User: The target is a bacterial phasin domain-containing protein: MYTEFFKTFSDQTEKNFEPYIKFNKLVTKNVEVLTELQLNAIRTYSDLGLAQMKAASEIKDVTSLTSFNSQQLGVLNKLSQQMMDDSKKLQNIAKEFKDDVEKLASENLKTVTPA

The starting nanobody, numbered sequentially rather than by an antibody scheme: QVQLQESGGGLVQAGGSLRLSCAASGNISNIYLMGWYRQAPGKERELVASITLLGRTDYADSVKGRFTISRDNAKNTVYLQMNSLKPEDTAVYYCAAMDFKYYSSNPGNPDAYAYWGQGTQVTVSS

Folding the sequences together gives this model.
Amino acid sequence: MYTEFFKTFSDQTEKNFEPYIKFNKLVTKNVEVLTELQLNAIRTYSDLGLAQMKAASEIKDVTSLTSFNSQQLGVLNKLSQQMMDDSKKLQNIAKEFKDDVEKLASENLKTVTPA
Amino acid sequence: QVQLQESGGGLVQAGGSLRLSCAASGNISNIYLMGWYRQAPGKERELVASITLLGRTDYADSVKGRFTISRDNAKNTVYLQMNSLKPEDTAVYYCAAMDFKYYSSNPGNPDAYAYWGQGTQVTVSS
């Protein structure tokens, strides 16, 4: 008897809050993937910076200085490519989030339009 | 370029266990998610399990409670522990990896995976 009341009340509460719960889950997932991207980027740029500091510490004469300087265009190109790659990752994550939000909004319009 | 090498497949009796391994090598710095797919003869490839860089997991309903995915970041290796195996689990198991550049919010979308292994056969006899 009261078990049916709790089930009916639970079902009604779930339906009223379902769009908000789904949106919060989308936001949480997006924050998680952005956090993973940020941690991956910190590791990548730190590794590049450490490699450059090690290369600089090995300069000891005109030959090693010349070799170090000749490598710098390649390092700049690598850094530029890494920054372009990170921009593409961010753009794709933003696009996926936008698409997911649009799908959720479309679902809500269908449930708000009674027969 | 990323290379994925599976190992651990084989023949096992129903109720038994196997552990699959997938080692990633090459330019792995952009990998967000690694997963296991399987394809039985005459069926479409389906997601079995996936794990993100920070360890968030996702499982197919058919394997929940029986299979466990894990990741060893030091070895860049992902494992699939398969317990309580059933004849229905018989398939070729593929390791796959998703690059951040092609991120999809749906780990079950095979088109989002840029890298695939050769596959390892798992056969479960009744």
């Amino acid at each position: 008897m009261y078990t049916e009341f709790f089930k009916t009340f639970s079902d009604q509460t779930e339906k009223n809050f379902e769009p908000y719960i789904k949106f919060n889950k989308l936001v949480t997932k997006n924050v998680e993937v952005l956090t993973e991207l940020q941690l991956n980027a910190i590791r990548t740029y730190s590794d590049l910076g450490l490699a450059q500091m090690k290369a600089a510490s090995e300069i000891k004469d005109v030959t090693s200085l010349t070799s170090f300087n000749s490598q710098q265009l390649g390092v700049l190109n690598k850094l530029s490519q890494q920054m372009m790659d990170d921009s593409k990752k961010l753009q794709n994550i933003a696009k996926e989030f936008k698409d997911d939000v649009e799908k959720l909004a479309s679902e809500n319009l269908k449930t708000v339009t009674p027969a | 370029q990323v290379q994925l090498q599976e190992s651990g497949g084989g023949l096992v009796q129903a109720g038994g266990s196997l552990r699959l391994s997938c080692a990633a090598s090459g330019n792995i710095s952009n990998i967000y998610l690694m997963g296991w797919y399987r394809q039985a003869p005459g069926k479409e490839r389906e997601l079995v399990a996936s794990i993100t860089l920070l360890g968030r997991t996702d499982y197919a309903d058919s394997v929940k409670g029986r299979f466990t995915i894990s990741r060893d970041n030091a070895k860049n290796t992902v494992y699939l522990q398969m317990n309580s195996l059933k004849p229905e689990d018989t398939a070729v198991y593929y390791c796959a990896a998703m690059d951040f550049k092609y991120y999809s919010s749906n780990p079950g979308n095979p088109d989002a995976y840029a890298y695939w292994g050769q596959g390892t056969q798992v056969t479960v006899s009744s």

Model: All structures and binding changes here are computed predictions, not laboratory measurements.

User: Indicate whether F100E raises, lowers, or preserves binding.

Model: It lowers predicted binding. In CDR3, F100 rests against target E36, L37, N40 and K89, whereas the mutant cannot be placed confidently. Glutamate probably suffers from losing the ring and bringing negative charge near E36.

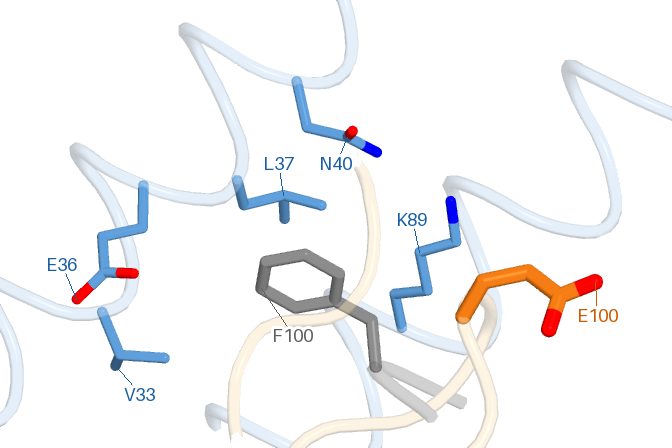
F100E overlaid on the incumbent's pose near target E36, L37 and K89, with the old side chain gray, the new orange and target residues blue. Only one of the repeated predictions is pictured each time, with dashes for its possible hydrogen bonds; the description keeps to bonds found in a majority of the models.

User: Does Y102S impair binding?

Model: Yes, in the prediction, and no reliable pose emerges. Y102 in CDR3 only grazes target N92, so its contacts don't explain the loss.

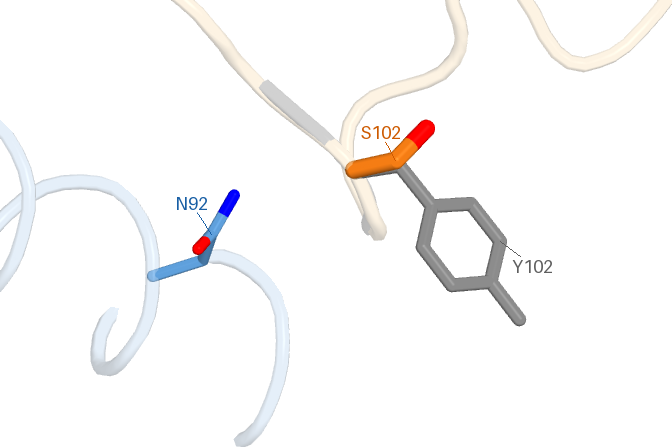
Y102S overlaid on the incumbent's pose beside target N92.

User: How would binding shift with L54Y and Y103H?

Model: It is predicted to weaken, leaving the pose uncertain. L54 in CDR2 lies against target E36 and L39, its backbone hydrogen-bonding to E36, while Y103 in CDR3 covers target V33, I93 and E96. Tyrosine may crowd the first site, or histidine may cover the second poorly.

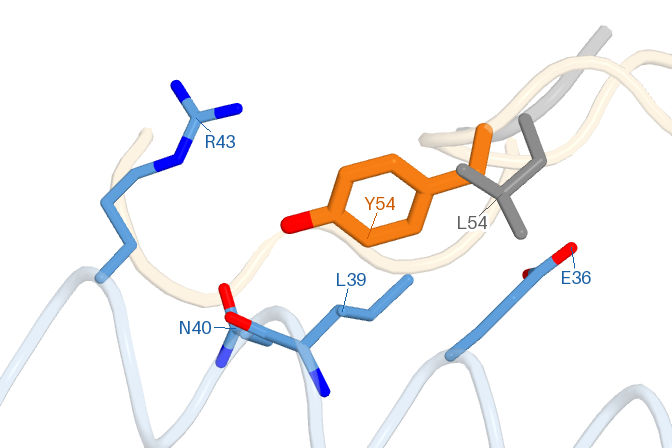
L54Y near target E36, L39, N40 and R43.

User: Tell me whether the mutant with L53F and Y103W gains or loses affinity.

Model: It loses predicted affinity and has no dependable pose. L53 in CDR2 contributes a backbone hydrogen bond to target E36, and Y103 makes one to target N92 alongside its packing. Either bulkier ring could disturb these bonds.

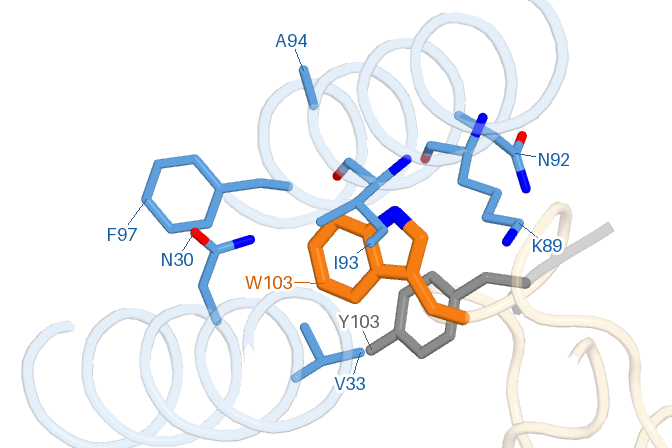
Y103W overlaid on the incumbent's pose near target V33, N92 and I93.

User: Is S104D a gain or a loss, in your view?

Model: A predicted loss, with no convincing placement. S104 in CDR3 just brushes target E96, so aspartate may be repelled by that acid.

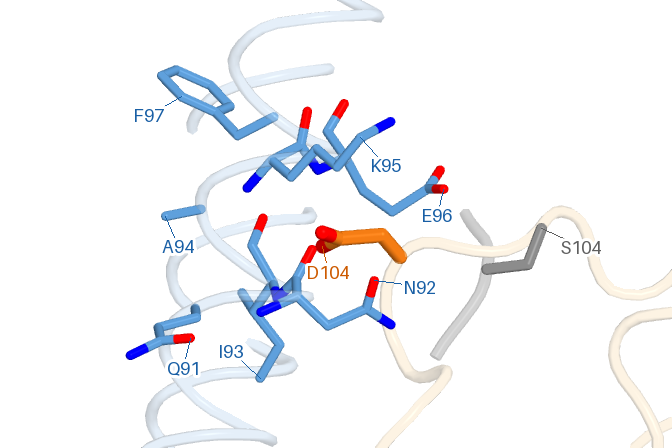
S104D overlaid on the incumbent's pose near target K95 and E96.

User: Do L53D and S105G raise, lower, or preserve binding?

Model: They lower predicted binding, and the pose becomes unreliable. S105 in CDR3 hydrogen-bonds to target E96 and D100, and through its backbone to K29 and E96. Glycine removes its hydroxyl, while binder D53 would put an acid near target E36. Either could be responsible.

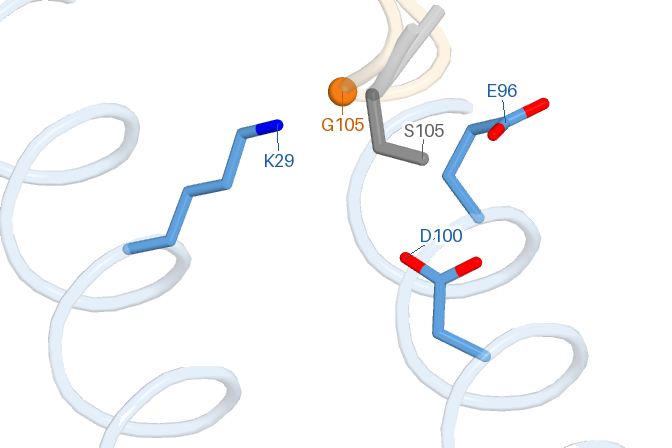
S105G overlaid on the incumbent's pose near target K29, E96 and D100.

User: Do S29Y and L53Q impair binding?

Model: No, predicted binding improves, and this mutant becomes the incumbent. In CDR1, Y29 keeps serine's backbone bond to target N40, adds packing against R43 and T44, and hydrogen-bonds to D47. Binder Q53 retains the backbone bond to target E36, and binder I31 gains one to N40. Tyrosine's longer reach may help, but neither substitution is tested alone.

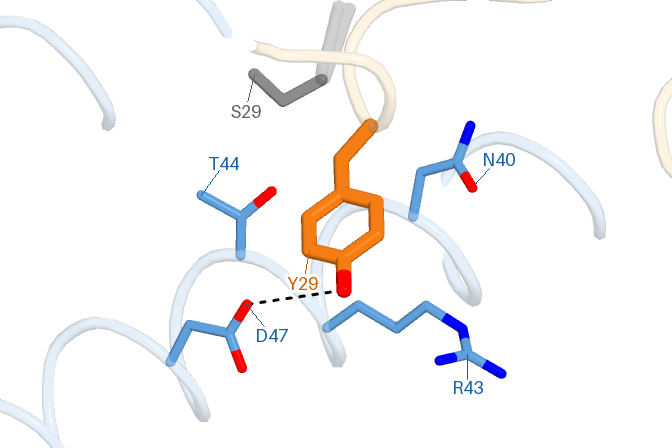
S29Y near target N40, R43, T44 and D47.

User: How would binding shift if the incumbent took on F100V?

Model: It is expected to weaken, with no trustworthy pose. Valine is hydrophobic but probably too short to span target E36, L37, N40 and K89 as phenylalanine does.

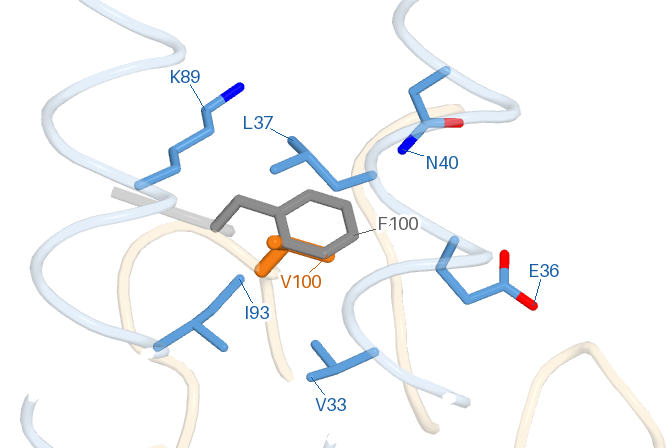
F100V near target E36, L37, N40 and K89.

User: With Y29E and Y102H, does the nanobody gain or lose affinity?

Model: Neither; predicted affinity is about the same, so the incumbent stays. Binder E29 keeps the backbone bond to target N40 but gives up R43, T44 and D47, while H102 still skims target N92. Binder I31 loses its bond to N40 and K101 its packing on target K89, though binder R56 gains packing on target E32. Y29's extra contacts may be dispensable, unless histidine compensates.

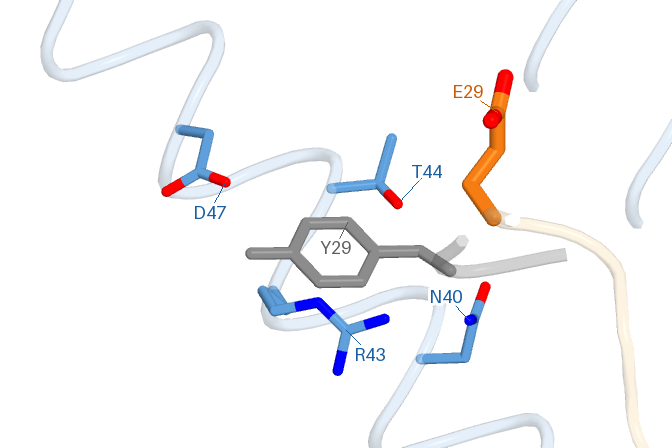
Y29E near target N40, R43, T44 and D47.

User: Would you call Y32V a gain or a loss?

Model: A predicted gain, making this the incumbent. In CDR1, Y32 touches target V33 and E36, whereas valine touches only V33. Binder Y29, Q53 and F100 gain packing on target N40, E36 and V33, respectively, although Y29 loses T44 and D47, and I31 its bond to N40. A compact hydrophobic side chain may let its neighbors settle closer.

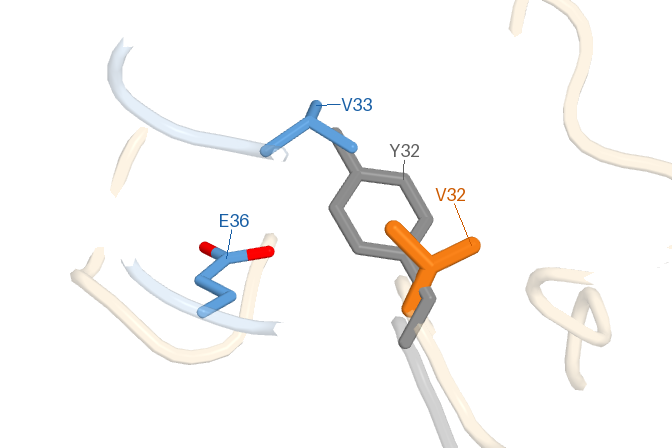
Y32V beside target V33 and E36.

User: Indicate whether Q53S with F100Y raises, lowers, or preserves binding.

Model: The pair lowers predicted binding sharply. Binder S53 bonds to target E36 through its side chain instead of the backbone, and binder T52 and L54 lose their hydrogen bonds to E36. Y100 gains a hydrogen bond to target N40 but loses packing on I93. The disrupted grip on E36 may matter, though the blame cannot be assigned to one substitution.

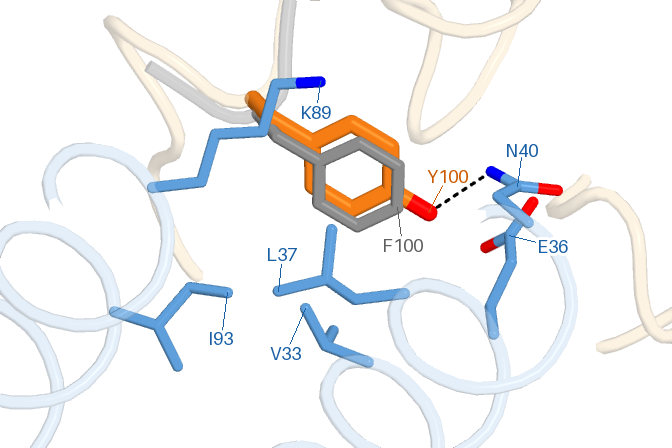
F100Y near target V33, L37, N40 and I93.

User: Does K101F impair binding?

Model: Yes, severely in the prediction, leaving no credible pose. K101 in CDR3 lies against target D85 and K88 and forms a salt bridge with D85, which uncharged phenylalanine cannot do.

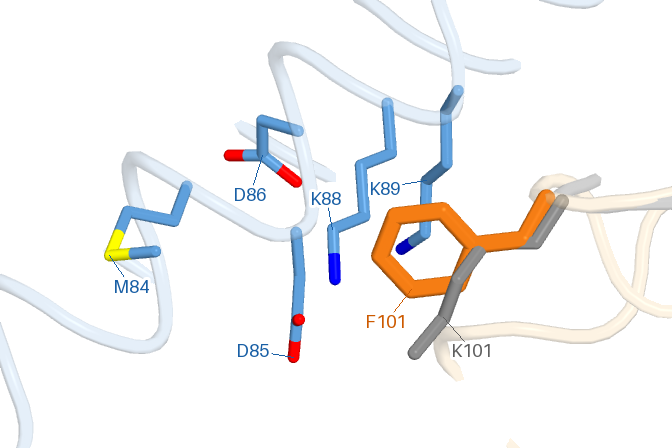
K101F overlaid on the incumbent's pose near target D85, K88 and K89.

User: How would binding shift with N30D and Y102T?

Model: It is predicted to strengthen, and this mutant takes over as incumbent. At binder position 30 in CDR1, a hydrogen bond to target K89 becomes a salt bridge, plausibly outweighing the nearby like charge of target D85. T102, like tyrosine, scarcely meets target N92. The pair shares the credit.

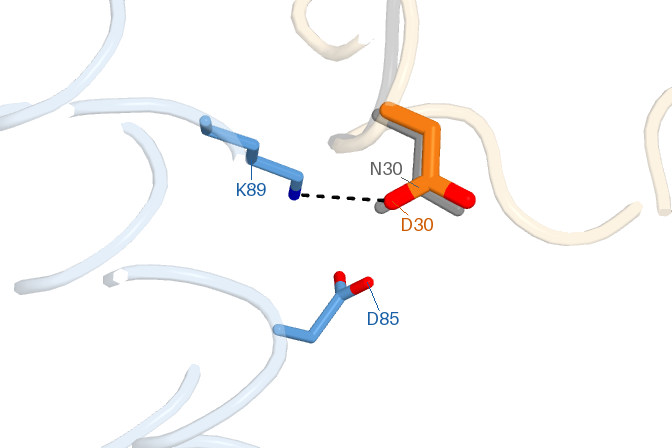
N30D beside target D85 and K89.

User: Tell me whether V32G with Y103F gains or loses affinity.

Model: It loses a great deal of predicted affinity, and its placement is uncertain. Binder V32 and Y103 both touch target V33, and Y103 also meets E96. Glycine removes packing and may loosen CDR1, while phenylalanine lacks tyrosine's hydroxyl. Their effects cannot be separated.

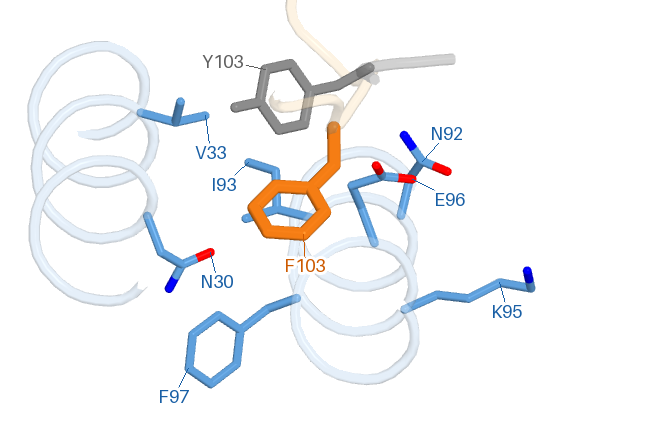
Y103F overlaid on the incumbent's pose near target V33, N92 and E96.

User: Is K101F a gain or a loss on the present incumbent?

Model: A large predicted loss, again without a reliable pose. Here K101 pairs with target D85, rests on K88 and K89, and bonds through its backbone to N92. Failure in both backgrounds suggests that its charge and flexible reach matter.

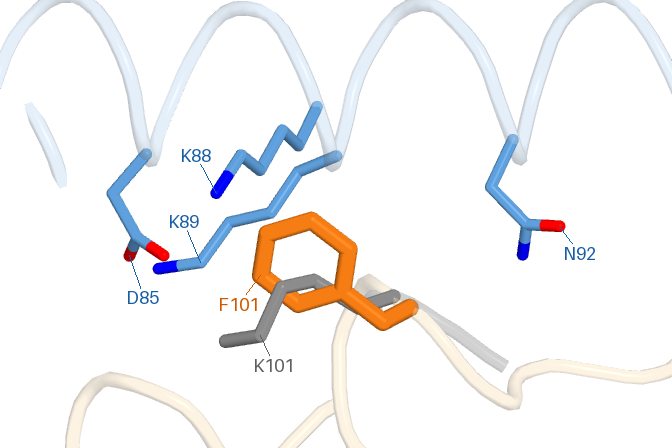
K101F overlaid on the incumbent's pose near target D85, K88, K89 and N92.

User: Which design is best overall?

Model: The one carrying S29Y, N30D, Y32V, L53Q and Y102T: QVQLQESGGGLVQAGGSLRLSCAASGNIYDIVLMGWYRQAPGKERELVASITQLGRTDYADSVKGRFTISRDNAKNTVYLQMNSLKPEDTAVYYCAAMDFKTYSSNPGNPDAYAYWGQGTQVTVSS

Its predicted binding is far better than the starting design's, with moderate confidence in the interface.

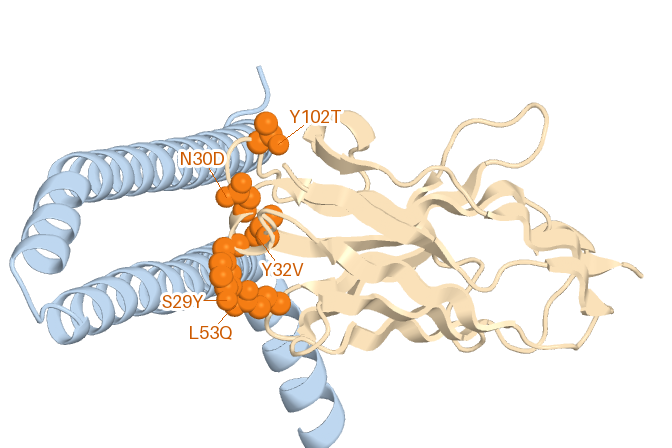
The final complex, with the target pale blue, the binder pale orange and side chains that differ from the start as orange spheres.

User: What does this target want from a binder?

Model: The predictions favor hydrophobic packing on its helices, bordered by polar partners. That means binder F100 across target V33, L37 and I93, with compact V32 and aromatic Y103 beside V33. Binder K101 pairs with target D85, D30 with K89, and R56 with E32, although R56 is never varied. Binder T52, Q53 and L54 hydrogen-bond to target E36, as S105 does to E96 and D100. Binder positions 29 and 102 appear more flexible in their requirements.

The predictions disfavor glutamate or valine at binder position 100, phenylalanine at 101, serine at 102 and aspartate at 104. Replacing L54, Y103 or S105 also looks risky, though that evidence comes only from paired substitutions.